# Side-chain replacements in a nanobody against a carrier domain protein

The target was a carrier domain-containing protein from Alphaproteobacteria, possibly represented here by a single domain. Its site combined a largely hydrophobic helical surface with neighbouring loops that presented backbone groups and charged side chains.

Target sequence: MSDIDKGLLEIIKGHAIGLTGEPTRETPIADLGIDSFSIVEIIYEVEEKLGVEVPFNANENPLGNMKTVGDLIDAVKKLAGKE

Starting nanobody (VHH): QVQLVESGGGLVQPGGSLRLSCAASGFTFEDYELYSLGWFRQAPGQGLEAVAAIIVIDGTTYYADSVKGRFTISRDNSKNTLYLQMNSLRAEDTAVYYCAANIVEGEEDPVYNFYWGQGTLVTVSS

Modelled complex:
């Protein structure tokens, strides 16, 4: 697991409501209580901590078809250009 | 197909007001799959910032600390439109404002989809 992945897990853990234990890539998004507000705050914190700017292009849905924390991490990395 | 179209941006002086609108299509605000609606913004040379949100099931609203007391999120389900009333505008409110929706499909194995529109520019300048 990369240093970037570990950083993203910590950011996501900080936004989770009522989560018992450490999130993993397999943790369902439903367990986090994440809403539209939380997703954007996660992106903002990623930009700040990774020192990247996320080019915002609303013509696509890069944050779609997500079930797990791993899906969220992968989507955020793609949005930020970190694949 | 889900679409969100923002409007109502423009040039306004500090202390002024604007009301942003977001027209939704491809779903209705009464659909049980709609989890939340919100407004986000991105200032020039800055990252994305969450501004306000509504959790649809119970109507709970959230605001960024930077806009509390000045901005009000609301909706009109009969028009399928989300609003952001922005009062006491400041230069630091200058940004492109995006409307967003979180649509969650399925009950046992939910799938999360986050959509946003093209944005509308708000410039606060004297």
């Amino acid at each position: 697991m990369s240093d970037i992945d570990k950083g993203l897990l910590e950011i996501i853990k900080g936004h989770a409501i009522g989560l018992t234990g450490e999130p993993t890539r397999e943790t369902p998004i439903a367990d986090l209580g994440i809403d539209s507000f939380s997703i954007v705050e996660i992106i903002y914190e990623v930009e700040e901590k990774l020192g990247v700017e996320v080019p915002f292009n609303a013509n696509e849905n890069p944050l779609g078809n997500m079930k797990t924390v791993g899906d969220l991490i992968d989507a955020v990395k793609k949005l930020a250009g970190k694949e | 197909q889900v679409q969100l179209v923002e409007s109502g941006g423009g040039l306004v002086q500090p202390g002024g007001s604007l009301r942003l609108s977001c027209a939704a299509s491809g779903f209705t605000f009464e659909d049980y799959e709609l989890y939340s609606l919100g407004w986000f913004r991105q200032a020039p040379g800055q990252g994305l910032e969450a501004v306000a949100a509504i959790i649809v099931i119970d109507g709970t609203t959230y605001y960024a600390d930077s806009v509390k007391g000045r901005f009000t999120i609301s909706r009109d389900n009969s028009k399928n439109t989300l609003y952001l009333q922005m009062n006491s505008l400041r230069a630091e409110d200058t940004a492109v404002y995006y409307c967003a929706a979180n649509i969650v499909e399925g009950e046992e194995d939910p799938v999360y989809n986050f959509y946003w529109g093209q944005g509308t520019l708000v410039t606060v300048s004297s």

Numbering runs sequentially along each chain and follows no antibody scheme. All structures and effects were computational, with each outcome decided by a prediction of the interface and none by an assay.

Initially, the binder's CDR1 met target D35 and S36, while CDR2 and the framework covered target F37, V40 and F56. CDR3 ran along the target loop from N61 to K67. Each variant was made from the incumbent, the best design so far, and compared with it.

## S36->G

The predicted binding call for S36->G in CDR1 was no change, and the incumbent stayed. The binder's serine had hydrogen-bonded to target S36, whereas glycine only grazed target S36 and F37. Binder Y35 also lost its packing on target D35. The serine's hydrogen bond apparently contributed little.

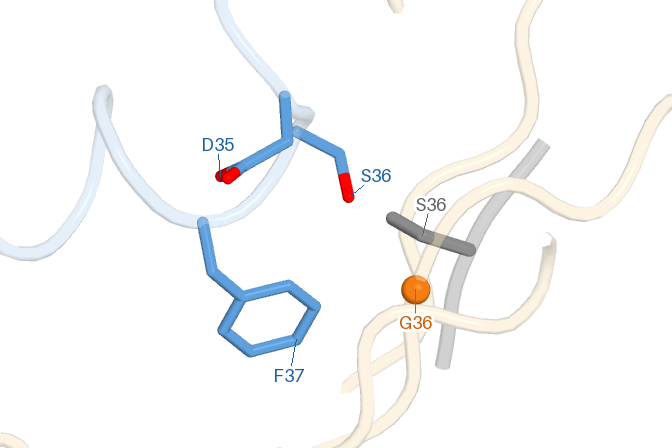
S36->G beside target D35, S36 and F37, with the old side chain gray, the new one orange and target residues blue. Dashes in these pictures mark polar contacts in a single prediction; the discussion ignores those that don't recur across predictions.

## Y112->I

With Y112->I in CDR3, predicted binding deteriorated versus the incumbent. Tyrosine had packed against target I29, A30 and M66 while its backbone paired with those of target N65 and M66. The variant could not be placed reliably, so its contacts were unknown. A shorter, branched side chain may have failed to span this patch.

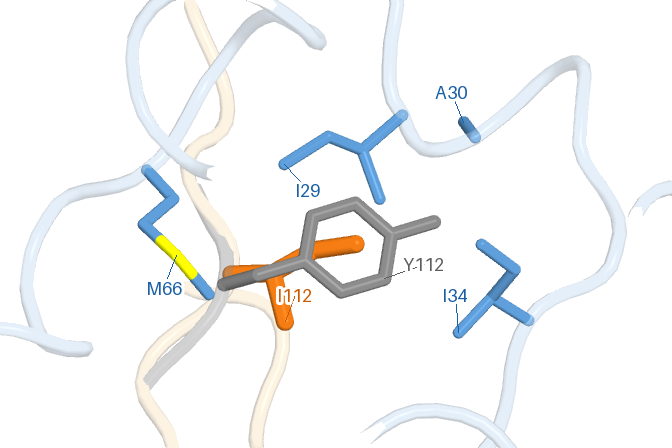
Y112->I with target I29, A30, I34 and M66.

## Y112->K

Y112->K pushed modelled binding downward, and no dependable arrangement of the complex emerged. Lysine put a flexible, charged chain where the ring had covered target I29, A30 and M66, plausibly a poor exchange on a nonpolar surface.

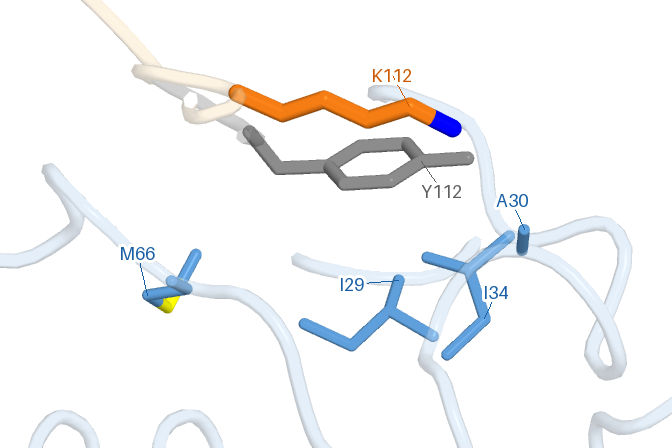
Y112->K laid onto the earlier design's pose, with target I29, A30, I34 and M66.

## N113->H

The prediction for N113->H in CDR3 was impaired binding. Asparagine had rested against target G64 and hydrogen-bonded to the backbone of target N65. The variant's placement was uncertain, but the bulkier histidine ring may have been ill suited to so close an approach to the target's main chain.

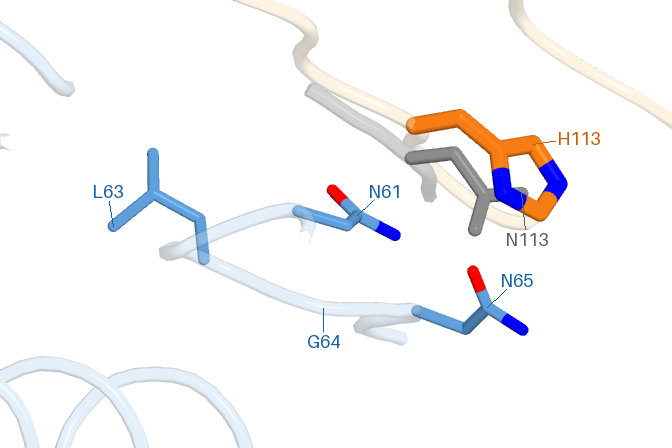
N113->H with target N61, L63, G64 and N65.

## F114->Q

The computed binding call for F114->Q in CDR3 was a loss. Phenylalanine had lain against target I39, V40 and L63, pairing backbones with the last of these. The variant yielded no trustworthy pose. A polar amide was probably a poor substitute for the ring among these aliphatic side chains.

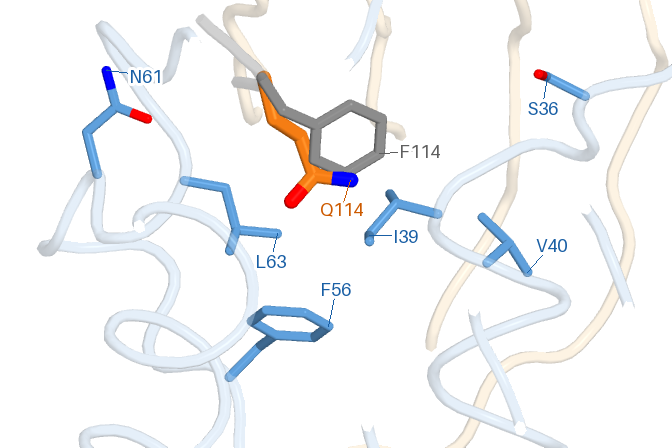
F114->Q with target S36, I39, V40, F56, N61 and L63.

## Y115->Q

With Y115->Q in CDR3, predicted binding held steady, and the incumbent was retained. Tyrosine had packed against target N61, which glutamine scarcely reached. Binder Y98 gained contact with target A58, and binder W116 a hydrogen bond to the backbone of target P62. Either the ring mattered little or these additions offset its removal.

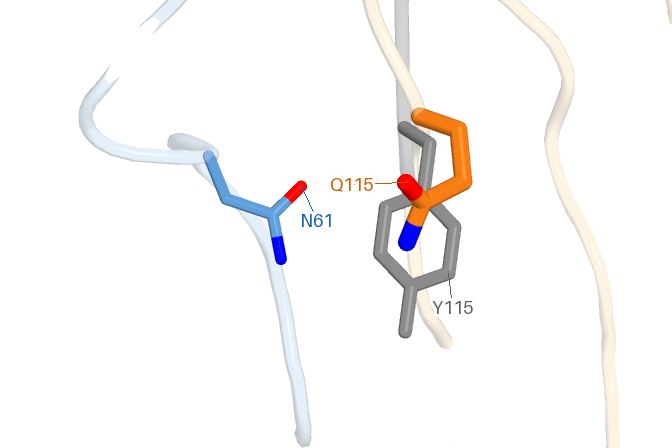
Y115->Q beside target N61.

## V111->T

V111->T in CDR3 moved modelled binding in neither direction and was not adopted. Threonine packed against target N65 and K67 as valine had, although binder W116 lost contact with target A58. The two side chains are similar in shape, and the added hydroxyl seemed to offer no advantage.

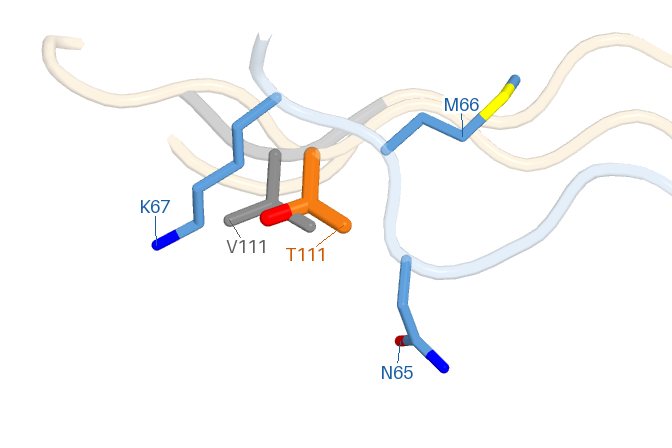
V111->T with target N65, M66 and K67.

## Y112->L

For Y112->L, the computation returned impaired binding. No reliable structure showed what became of tyrosine's contacts with target I29, A30 and M66. Since leucine, like isoleucine, is nonpolar, the result suggested that hydrophobicity alone could not replace the long, flat side chain.

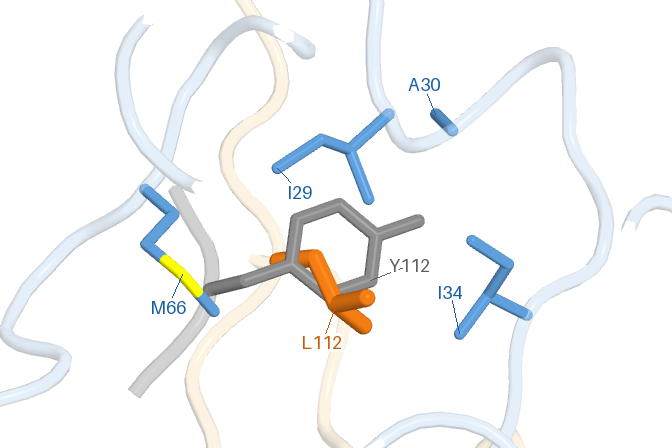
Y112->L with target I29, A30, I34 and M66.

## F114->Y

The predicted binding call for F114->Y was a loss, and the variant's position on the target was unresolved. Tyrosine preserved the ring that had met target I39, V40 and L63, adding only a hydroxyl. As with glutamine, burying a polar group may have been costly, and the extra length could also have caused crowding.

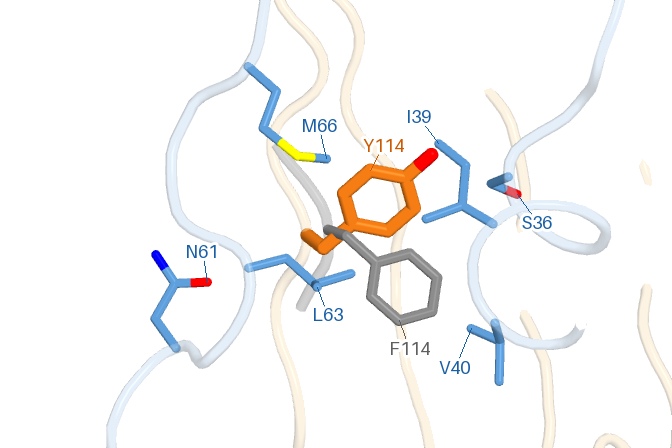
F114->Y with target S36, I39, V40, N61, L63 and M66.

## S36->D

With S36->D in CDR1, predicted binding improved greatly, and the variant became the incumbent. Aspartate kept the hydrogen bond to target S36, added one to that residue's backbone, and packed against target D35 and S36. A carboxylate is a good acceptor for backbone amides, which may explain a benefit unavailable to serine or glycine despite the nearby acidic target D35.

Elsewhere, binder Y112 gained a hydrogen bond to the backbone of target I34 but lost its pairing with target N65 and packing on target M66. Framework contacts shifted too.

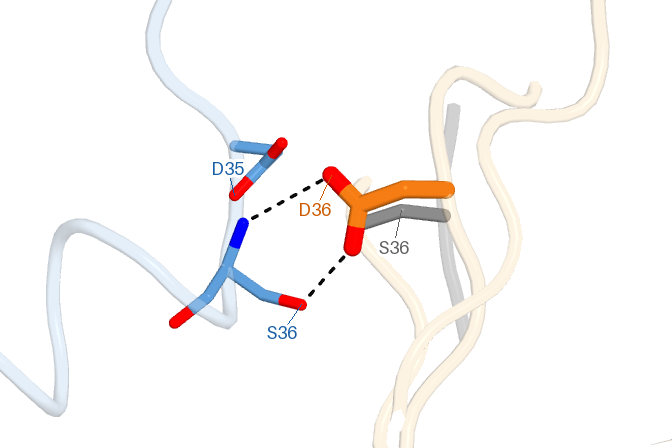
S36->D beside target D35 and S36.

## Y112->K, revisited

In the incumbent carrying D36, Y112->K pushed expected binding downward. This time the complex could be interpreted: lysine retained tyrosine's contact with target I29 and the hydrogen bonds to the backbones of target I34 and M66, but lost target A30. Reduced coverage of the patch was a plausible cause, although contacts of binder F40 and L48 also rearranged.

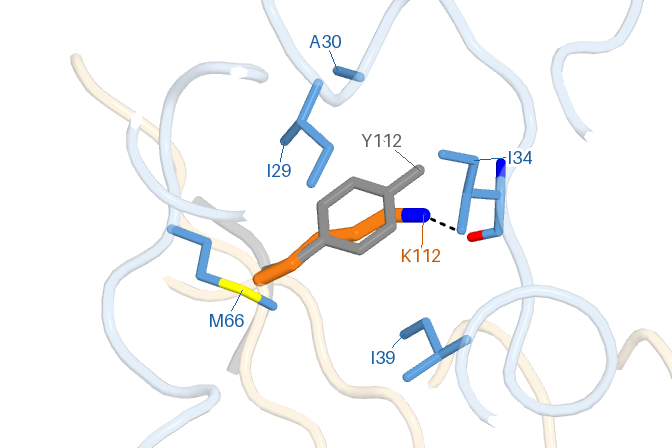
Y112->K with target I29, A30, I34, I39 and M66.

## Y35->H

The prediction for Y35->H in CDR1 was improved binding, and the replacement was carried forward. Histidine packed against target D35 just as tyrosine had, so the local contacts did not explain the gain.

Farther away, binder Y112 recovered its pairing with target N65 and packing on target M66, and binder N113 settled against target G64. Contacts with target A30, F37 and A58 were lost by binder P110, F40 and Y98, respectively. Better seating of CDR3 may have outweighed these losses.

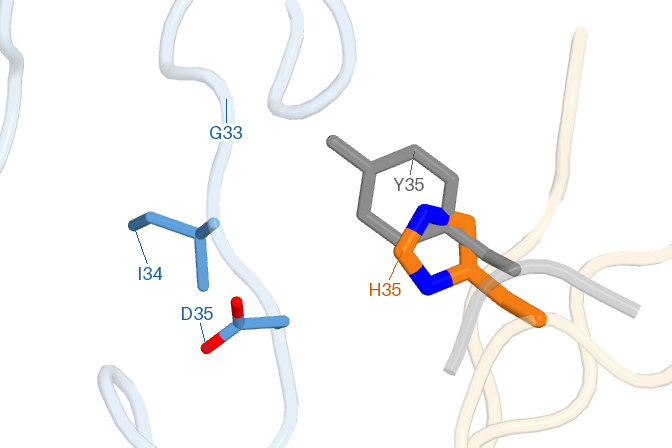
Y35->H with target G33, I34 and D35.

## E105->R

The computed binding call for E105->R in CDR3 was a loss. Neither side chain touched the target consistently. However, binder Y112 and N113 lost their hydrogen bonds to the backbone of target N65, and N113 left target G64. The charge reversal may have acted indirectly by altering the conformation of CDR3.

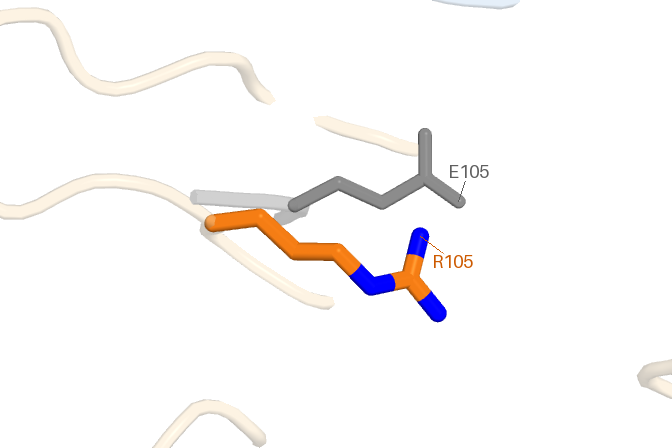
E105->R, with no target residue near enough to be drawn.

## N102->M

With N102->M in CDR3, predicted binding improved by a large margin, giving a new incumbent. Asparagine had only brushed target I34, D35 and S36. Methionine packed against target D35 and I39, with no contact changes elsewhere. Its longer, nonpolar chain probably filled space that the amide had left open.

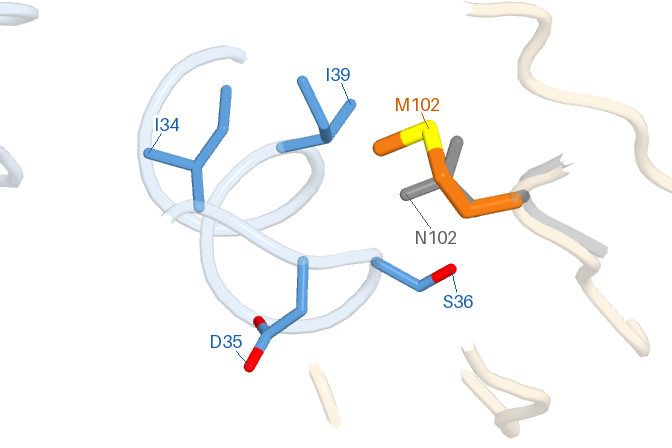
N102->M with target I34, D35, S36 and I39.

## M102->L

M102->L left modelled binding about where it was, so methionine stayed. Leucine kept the contact with target D35 but exchanged target I39 for S36. Binder D36 lost its packing on target D35, and several framework contacts shifted. Nonpolar bulk at this position therefore seemed more important than reaching target I39 specifically.

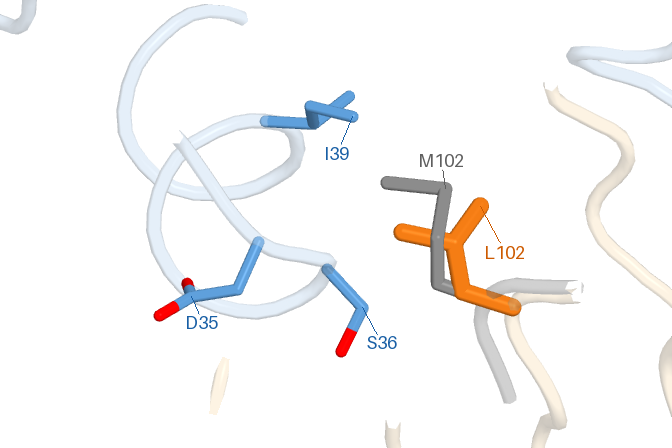
M102->L with target D35, S36 and I39.

## Y112->M

For Y112->M, the computation indicated impaired binding. Methionine preserved the packing on target I29 and M66 and the backbone pairing with target N65 and M66, but missed target A30. Binder L48 also lost target V40. Lysine had missed the same alanine, supporting the inference that tyrosine's ring covered the patch more fully.

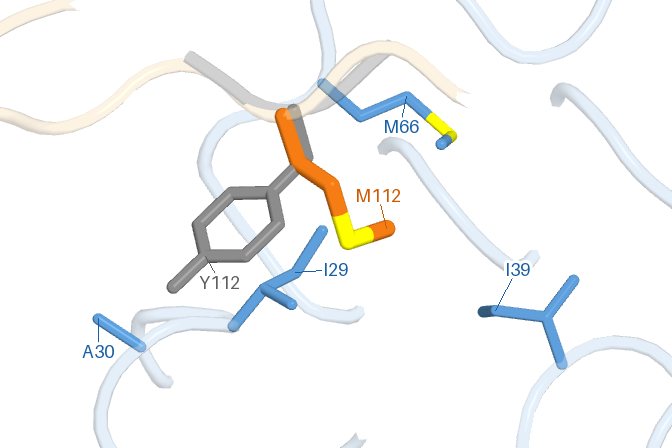
Y112->M with target I29, A30, I39 and M66.

## The resulting design

The best design combined S36->D, Y35->H and N102->M. It was predicted to bind far better than the starting nanobody, and its interface was modelled with confidence.

Final sequence: QVQLVESGGGLVQPGGSLRLSCAASGFTFEDYELHDLGWFRQAPGQGLEAVAAIIVIDGTTYYADSVKGRFTISRDNSKNTLYLQMNSLRAEDTAVYYCAAMIVEGEEDPVYNFYWGQGTLVTVSS

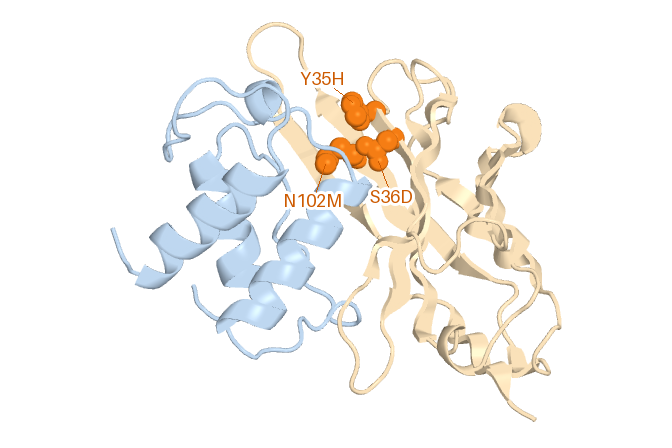
The whole final complex, with the target pale blue, the binder pale orange and the side chains from Y35->H, S36->D and N102->M as orange spheres.

## What the target wants from a binder

Around target D35, S36 and I39, the predictions favored aspartate at binder position 36 for hydrogen bonding, histidine over tyrosine at 35, and a sizeable nonpolar side chain, methionine or leucine, at 102.

Along the target's L63 to M66 stretch, they favored a CDR3 held by backbone pairing, with tyrosine at 112 covering target I29 and A30, asparagine at 113, and phenylalanine at 114 against target I39 and L63. Binder F40, L48, Y62 and W116 supplied further hydrophobic packing, and binder D109 formed a salt bridge with target K67, although these positions were never varied.

Threonine at binder position 111 and glutamine at 115 were tolerated without benefit. The predictions argued against aliphatic side chains, methionine or lysine at 112, histidine at 113, polar groups at 114, and arginine at 105, even though that position lay outside the steady interface.